Editing a nanobody against a Methanoregula boonei methyltransferase

The target is the putative ribosomal RNA large subunit methyltransferase H from Methanoregula boonei.

Target sequence: MQVRIIAVGKIKERFLSEGIAEYTKRLSPYLKLSIVEIPEEHRGTRAPAGQEELAKEKEGGRILAAIPERAYVVALDLRGTEISSIELAARMHDWQLAGTNTIAFVIGGDLGLSDAVINRAAFRLSLSPLTFTHPMARLILVEQLYRACRINSGEPYHK

Starting nanobody, numbered sequentially along the chain: QVQLQESGGGLVQAGGSLRLSCAASGRTDSINSMGWFRQAPGKEREFVATIRWESGRTYYTDSVKGRFTISRDNAKNTVYLQMNSLKPDDTAVYYCAAYALTPTGEVYFKIEEYWGQGTQVTVSS

The two are predicted to dock like this:
């Protein structure tokens, strides 16, 4: 199974980048992971609300280009469906059984995701009703992917 | 190292049609998708349409769905935008874009963007 994480923005804090790197290393026996970092669109301090939508459109174009051709697309979205770690593992297993070999997870920046990206998504996932920064969301996602792989392999990690 | 050249812009009356072309040259073998953006006076550049190079899958902004069609000619490294039922609100400079993924580490990639110089589309009422 191939997994691509498409995430807007760079990781500025070393402890976050090191944490992501650790779970990325742990994932290597289970799946082929790639991570595409998408440049944020700068909108200035006093930008009108219309400029937020335009910035999302530009970020959306970059995101769409990074999605693998035949990927099942999961958009991280606060208004999406909340699921447990067991449910995430079950969904990933079912996707493999259905012949889905590539999954793309999309993490938007501070502005959220464009309509074009949302319309491309096959599933909208909410990590929590709590709000996380996009770097924290990326760390949480790689940890949850590792947890799902451990669940599906019957290996100890999830309790 | 990718160069993009747009053509086909011009002046047209509302309800009319135009076809934009964008030819890519240089290191085109890494291009994953191409598309069109537009910039109206006083506004930021906005997404119009993209096409995936291998599959031909297309994406459109809502305001152009049903009116604009993006297509590609792989042999000519060229993307087209057929614009029908044009409205004054479609008046803008239209920019061709190309995207490529470049490895930056063991699992990391960056997205590289290439842009044309733009072609003016003016729709009179």

Every structure here, and every gain, loss or tie in binding, is a computational estimate rather than a measurement.

The first candidate makes two edits to the binder, W53F in CDR2 and K110L in CDR3. W53 only grazes the target's E69, and K110 its E37. Would this variant lose grip on the target? No, its predicted grip stays about the same, and the starting design remains the best so far. The new side chains graze the same residues, which suggests that both positions lie at the edge of the interface.

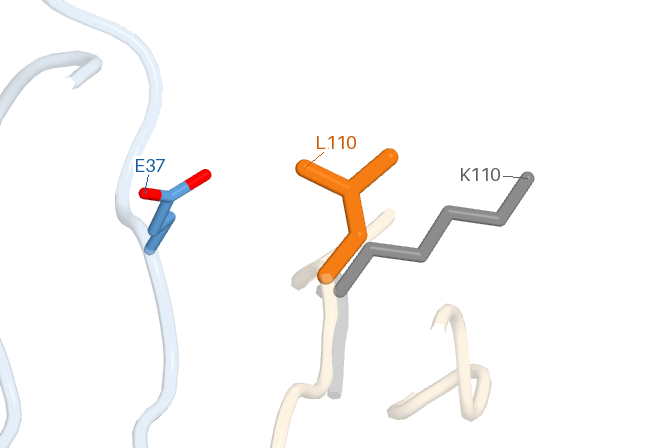
K110L beside target E37, with the old side chain in gray, the new one in orange and the target residue in blue. Dashes in these pictures mark polar contacts in a single prediction; the description keeps to bonds found in a majority of the models.

Next come N32D and Y99E. The binder's N32, in CDR1, brushes target A65 and E69, while Y99, in CDR3, rests on G61, R62 and A65 of a target helix. Does the pair help or harm binding? It harms predicted binding and is dropped. D32 stays peripheral, and E99 keeps only the A65 contact. Glutamate probably cannot cover the helix as a broad ring does, though neither edit is tested alone.

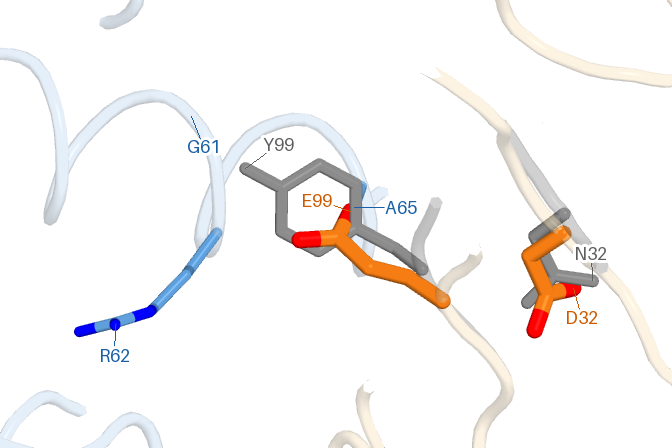
Y99E and N32D with target G61, R62 and A65.

Y99I replaces the same tyrosine, this time alongside I111Q, which removes a CDR3 isoleucine nestled against target I38, P39 and A65. Do these edits make a better binder? No, a worse one is predicted. I99 reaches only A65, and Q111 trades the isoleucine's contacts for packing and a hydrogen bond to the backbone at target R62. Lost hydrophobic coverage at either position could be the cause.

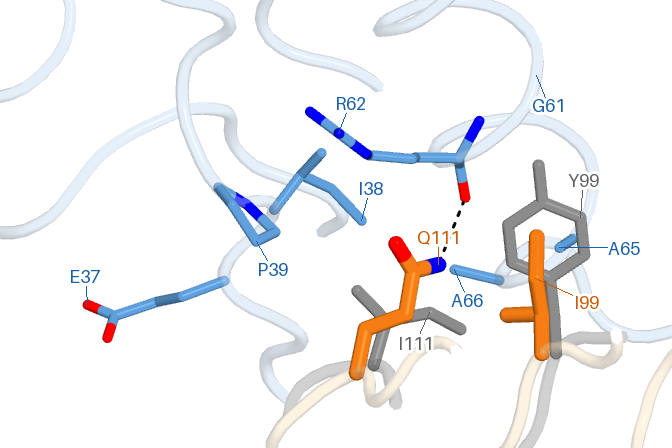
I111Q and Y99I with target E37, I38, P39, G61, R62, A65 and A66.

R57L removes a positive charge in CDR2 that sits close to the target's positive R120. How does this variant bind compared with the best design so far? About equally well in the prediction, so it is not kept. L57 skims target E69, and the binder's E54 loses its contacts there, including a backbone hydrogen bond and a close approach of negative charges. Reduced repulsion and lost contact may cancel out.

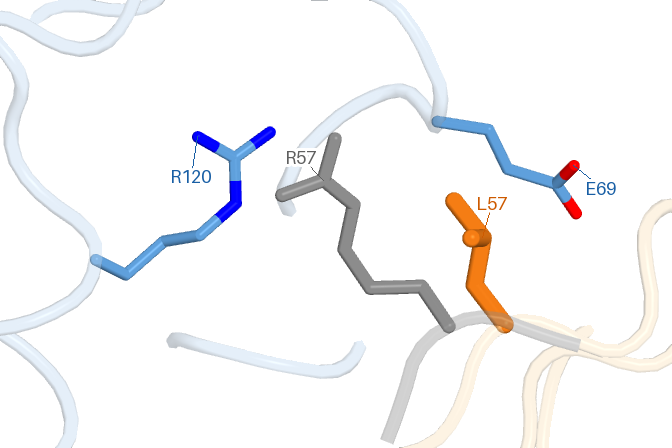
R57L with target E69 and R120.

Y59W and E113I alter two polar interactions. The binder's Y59 lies against target L64 and R120 and hydrogen-bonds to the latter, while E113 forms a salt bridge with target R62. Is the pair helpful, harmful or neutral? Roughly neutral for predicted binding, so the starting design stays. W59 still touches L64 and I113 leans on R62, but the hydrogen bond and salt bridge are gone. Nonpolar packing may make up for them.

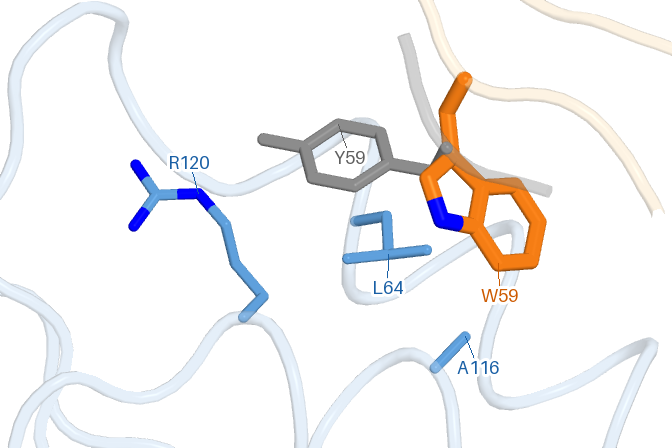
Y59W with target L64, A116 and R120.

Now take R52Y with L101Y. The binder's R52 hydrogen-bonds to the target backbone at L64 and I67 and forms a salt bridge with E69, while L101 sits against target V36 and A66. What are these edits likely to do to binding? They are predicted to diminish it greatly and are rejected. The binder cannot be placed reliably, so there are no new contacts to read. One or both rings may be too bulky for the site.

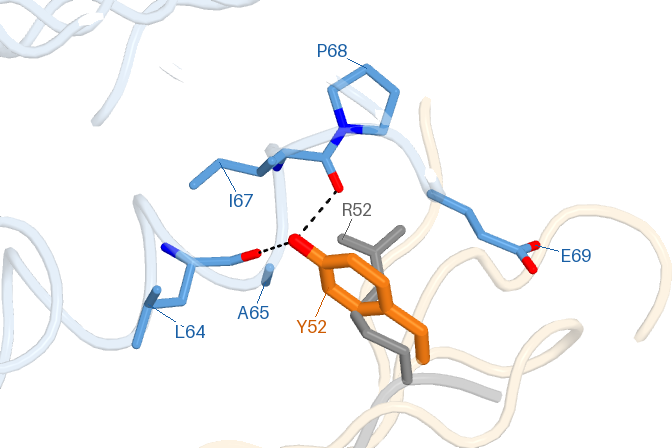
R52Y with target L64, A65, I67, P68 and E69.

R52D alone reverses the charge of that arginine, the partner of target E69 and the nearby backbone. Would the binder lose its grip? No, the modelled grip is much the same, and the starting design stands. D52 hardly reaches target L64, and the binder's E54 and S55 lose their hydrogen bonds to E69, while its S33 gains contact with target A65. The contacts do not explain why this costs so little, but the arginine appears dispensable.

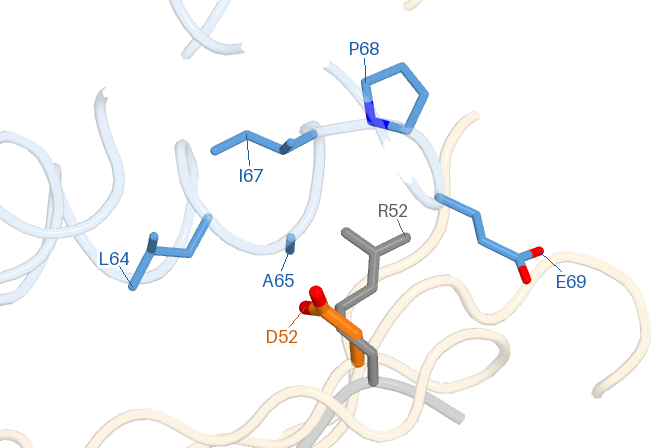
R52D with target L64, A65, I67, P68 and E69.

S55N changes a CDR2 serine that hydrogen-bonds to target E69, and E113W replaces the glutamate paired with target R62. Do they help or harm? They harm predicted binding severely and are discarded. No dependable model of the complex emerges. Since an earlier candidate tolerates isoleucine at 113, losing the salt bridge seems an insufficient reason, and tryptophan's bulk or the new asparagine may be responsible.

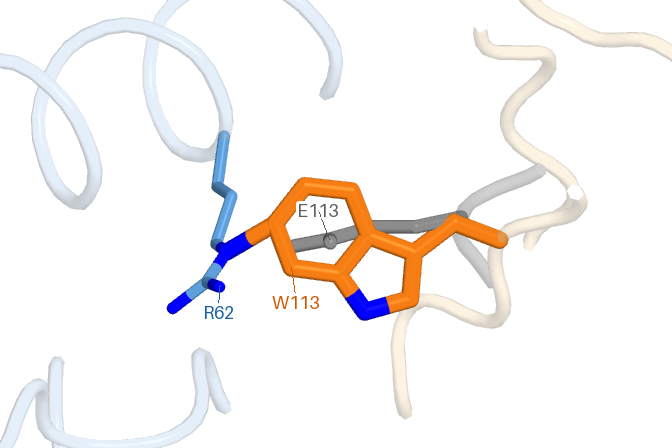
E113W with target R62.

S55G, on its own, removes the side chain that makes that hydrogen bond to target E69. Does it make a better binder? Yes, the prediction improves, and this becomes the best design so far. G55 scarcely meets E69, but the backbone of binder R57 now hydrogen-bonds to it, and binder S33 and R52 gain contacts with target A65. Glycine's flexibility may let CDR2 settle more comfortably. The binder's E54 also stops crowding the negative E69, although that relief brings no gain with R57L.

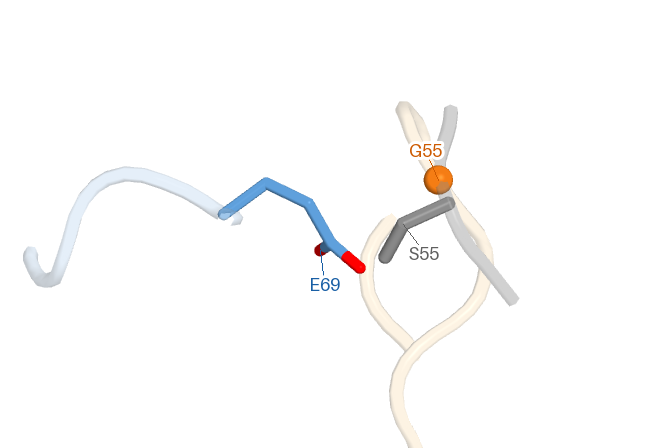
S55G with target E69.

With S55G carried forward, the next candidate adds Y99F and V107T. Y99 covers target G61, R62 and A65, while V107 touches target T24, L33 and I35 and pairs with the I35 backbone. How does it compare with the best design so far? It is predicted to bind more weakly and is set aside. F99 retains only A65, whereas T107 keeps the valine's contacts and adds target S34. The tyrosine hydroxyl may help position its ring, or polar threonine may suit this largely hydrophobic patch poorly.

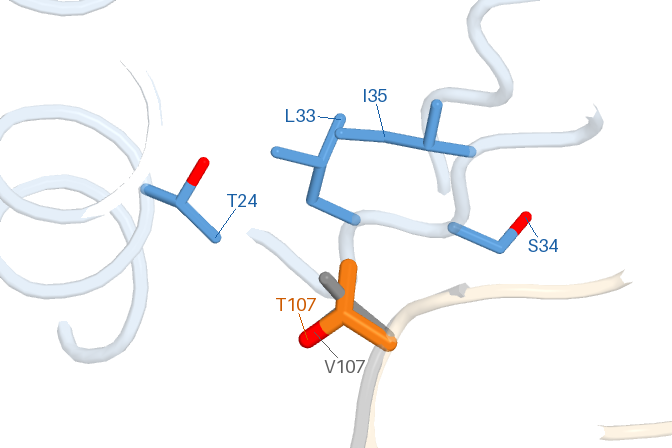
V107T with target T24, L33, S34 and I35.

S33F puts a large ring in CDR1, where the binder's serine rests against target A65. Does it help, hurt or do nothing? It hurts predicted binding badly, and the serine stays. F33 reaches target L64 as well as A65, but binder F37 loses target K58, and binder R57 loses its backbone hydrogen bond to E69. The rigid ring may gain local contact by pushing other parts of the binder out of place.

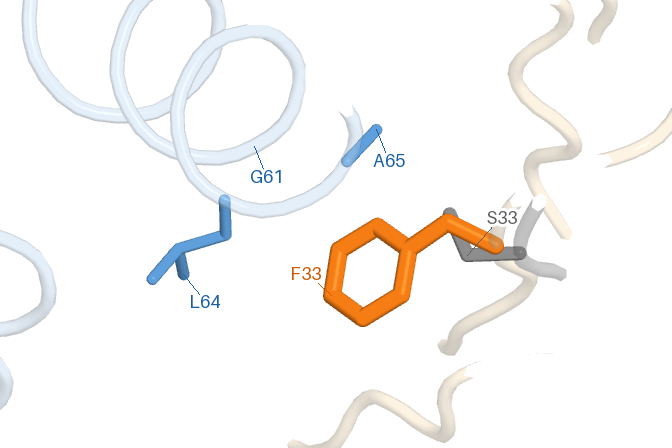
S33F with target G61, L64 and A65.

G56K and Y99N follow. The binder's G56 is in only glancing contact with target E69, while Y99 spans the target helix at G61, R62 and A65. What is the likely effect on binding? A large predicted loss, so neither edit is kept. The complex has no trustworthy arrangement to inspect. Losing the tyrosine is a plausible cause, given the other candidates that replace it, but a lysine in place of glycine could also strain CDR2.

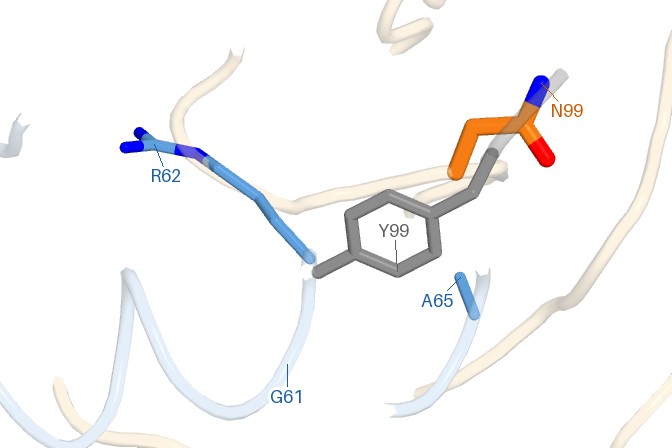
Y99N, laid onto the earlier design's pose, with target G61, R62 and A65.

Another candidate combines N32E and R57N. N32 lightly touches target A65, and R57 lies along target R120 while its backbone bonds to E69. Would this variant lose grip? Yes, its grip is expected to loosen, and it is dropped. E32 remains marginal, N57 engages E69 but leaves R120, and binder Y99 slips off target G61. These losses may outweigh a new salt bridge between binder E44 and target K58.

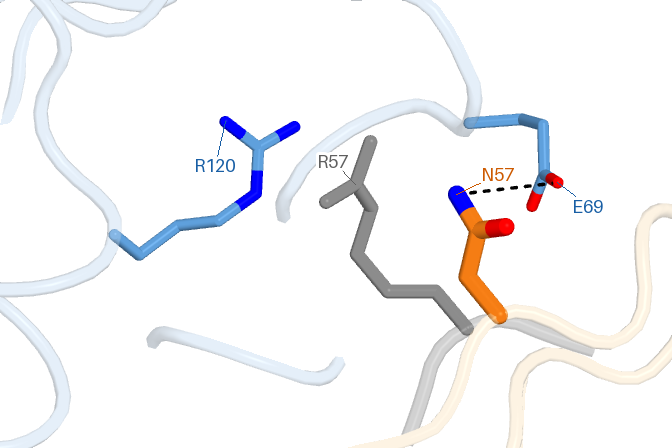
R57N with target E69 and R120.

R52K and V107I are both conservative edits. R52 now hydrogen-bonds to the target backbone at L64, A65 and I67 and touches E69, and V107 sits on target T24, L33 and I35. Do they help or harm? They help predicted binding, and both join the best design so far. K52 keeps the bonds to A65 and I67, I107 keeps the valine's contacts, and binder F37 and F47 gain target E57 and A116, respectively. Isoleucine may fill its patch better, or lysine may fit the end of the helix more easily, but the two effects cannot be separated.

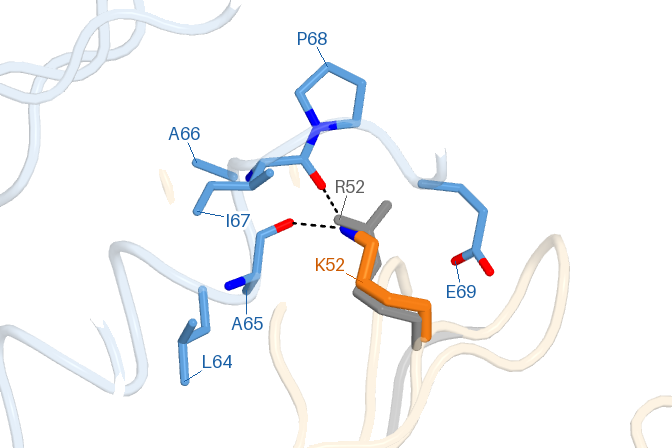
R52K with target L64, A65, A66, I67, P68 and E69.

On that design come S33M and E113D. S33 touches target A65, and E113 forms its salt bridge with target R62 while lying near the target's negative E41. Is the result a better binder? Yes, by prediction, and both edits are carried forward. M33 extends over target G61, L64 and A65, and the shorter D113 keeps the salt bridge without the close approach to E41. Binder R57 also gains a salt bridge with target E69. Flexible methionine may fit where rigid phenylalanine does not, though either edit could supply the gain.

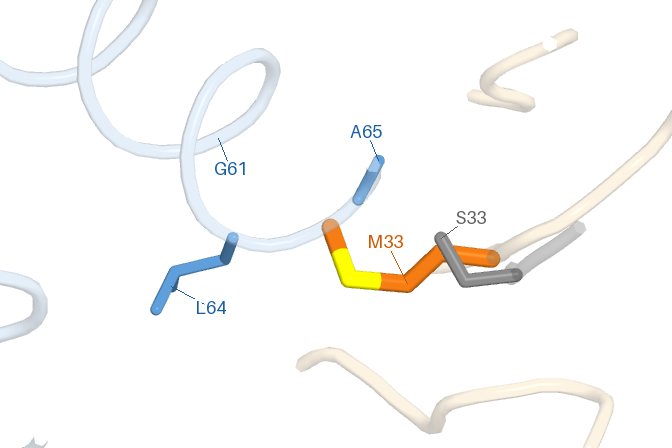
S33M with target G61, L64 and A65.

T104I and F109G both fall in CDR3. T104 has no lasting contact with the target, while F109 lies on target S34 and V36 and pairs backbone to backbone with I35 and E37. How does this variant bind next to the best design so far? More weakly, as modelled, so it is not adopted. I104 still makes no steady contact, and G109 keeps only the bond to I35. Glycine probably costs both the ring's packing and some of the stiffness that favors strand pairing.

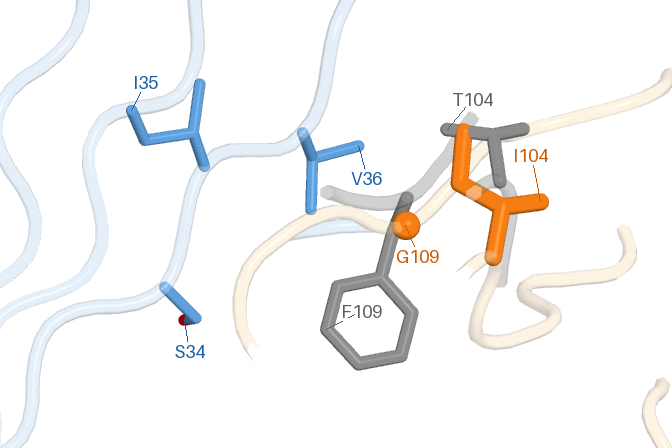
F109G and T104I with target S34, I35 and V36.

S30N changes a CDR1 serine that has no consistent contact with the target. Is it helpful, harmful or neutral? Predicted binding is about unchanged, and the edit is left out. The asparagine finds no steady partner either, as might be expected of a position outside the interface.

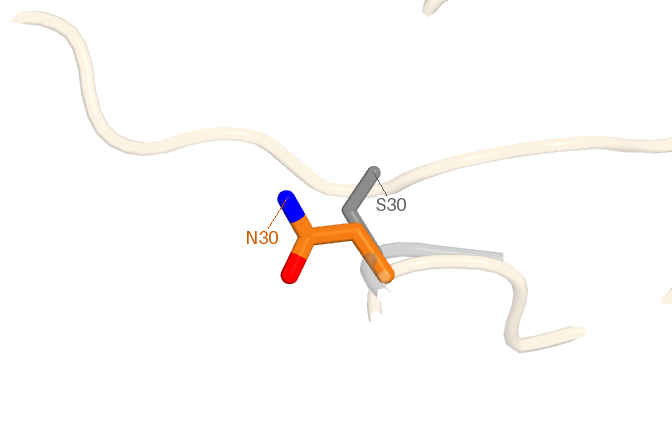
S30N, with no target residue close enough to be drawn.

Y108T accompanies F109G in another candidate. The binder's Y108 rests on target I35 and E37, next to F109 on target S34 and V36. What is removing both rings likely to do? It is predicted to weaken binding, and the edits are not kept. T108 only brushes I35, and binder I107 loses its packing against target L33 and I35. G109 retains the backbone bonds to I35 and E37, which suggests that strand pairing needs side-chain packing around it to contribute fully.

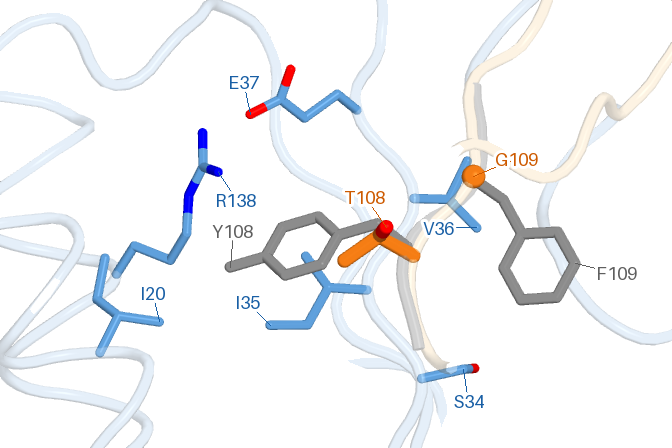
F109G and Y108T with target I20, S34, I35, V36, E37 and R138.

The best design overall carries S33M, R52K, S55G, V107I and E113D. It is predicted to bind far better than the starting nanobody, and its interface is modelled with confidence.

Final sequence: QVQLQESGGGLVQAGGSLRLSCAASGRTDSINMMGWFRQAPGKEREFVATIKWEGGRTYYTDSVKGRFTISRDNAKNTVYLQMNSLKPDDTAVYYCAAYALTPTGEIYFKIEDYWGQGTQVTVSS

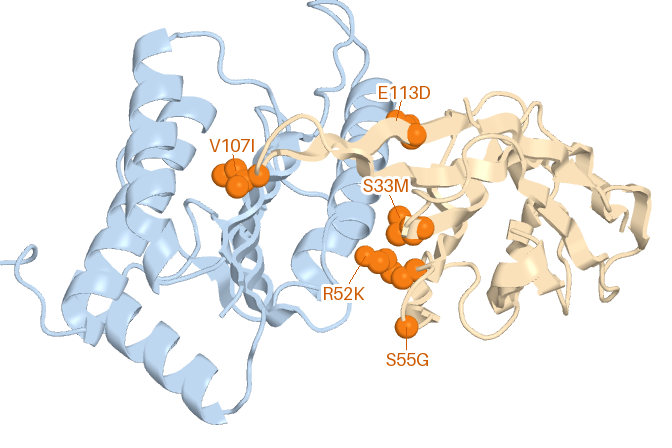
The whole final complex, with the target in pale blue, the binder in pale orange and the side chains that differ from the start as orange spheres.

The predictions favor a binder whose CDR3 pairs with the target strand from L33 to I38 and covers it with hydrophobic and aromatic side chains: isoleucine at 107, rings at 108 and 109, and isoleucine at 111. Against the target helix around G61 to A65, they favor tyrosine at binder position 99 and a flexible methionine at 33, with aspartate at 113 meeting target R62. In CDR2, the preferred combination has lysine at 52 bonding to the target backbone and glycine at 55 near target E69. Of the retained edits, only S55G shows its benefit alone, and the charges at binder positions 52, 57 and 113 each appear replaceable.

The predictions argue against phenylalanine at binder position 33, and every candidate that replaces Y99 or puts glycine at 109 fares worse, though always with a second edit present. The bulky pairs R52Y with L101Y and S55N with E113W are also best avoided. Overall, this target appears to favor well-covered strand and helix surfaces, with a flexible CDR2 beside them and no added bulk that is too rigid to settle in.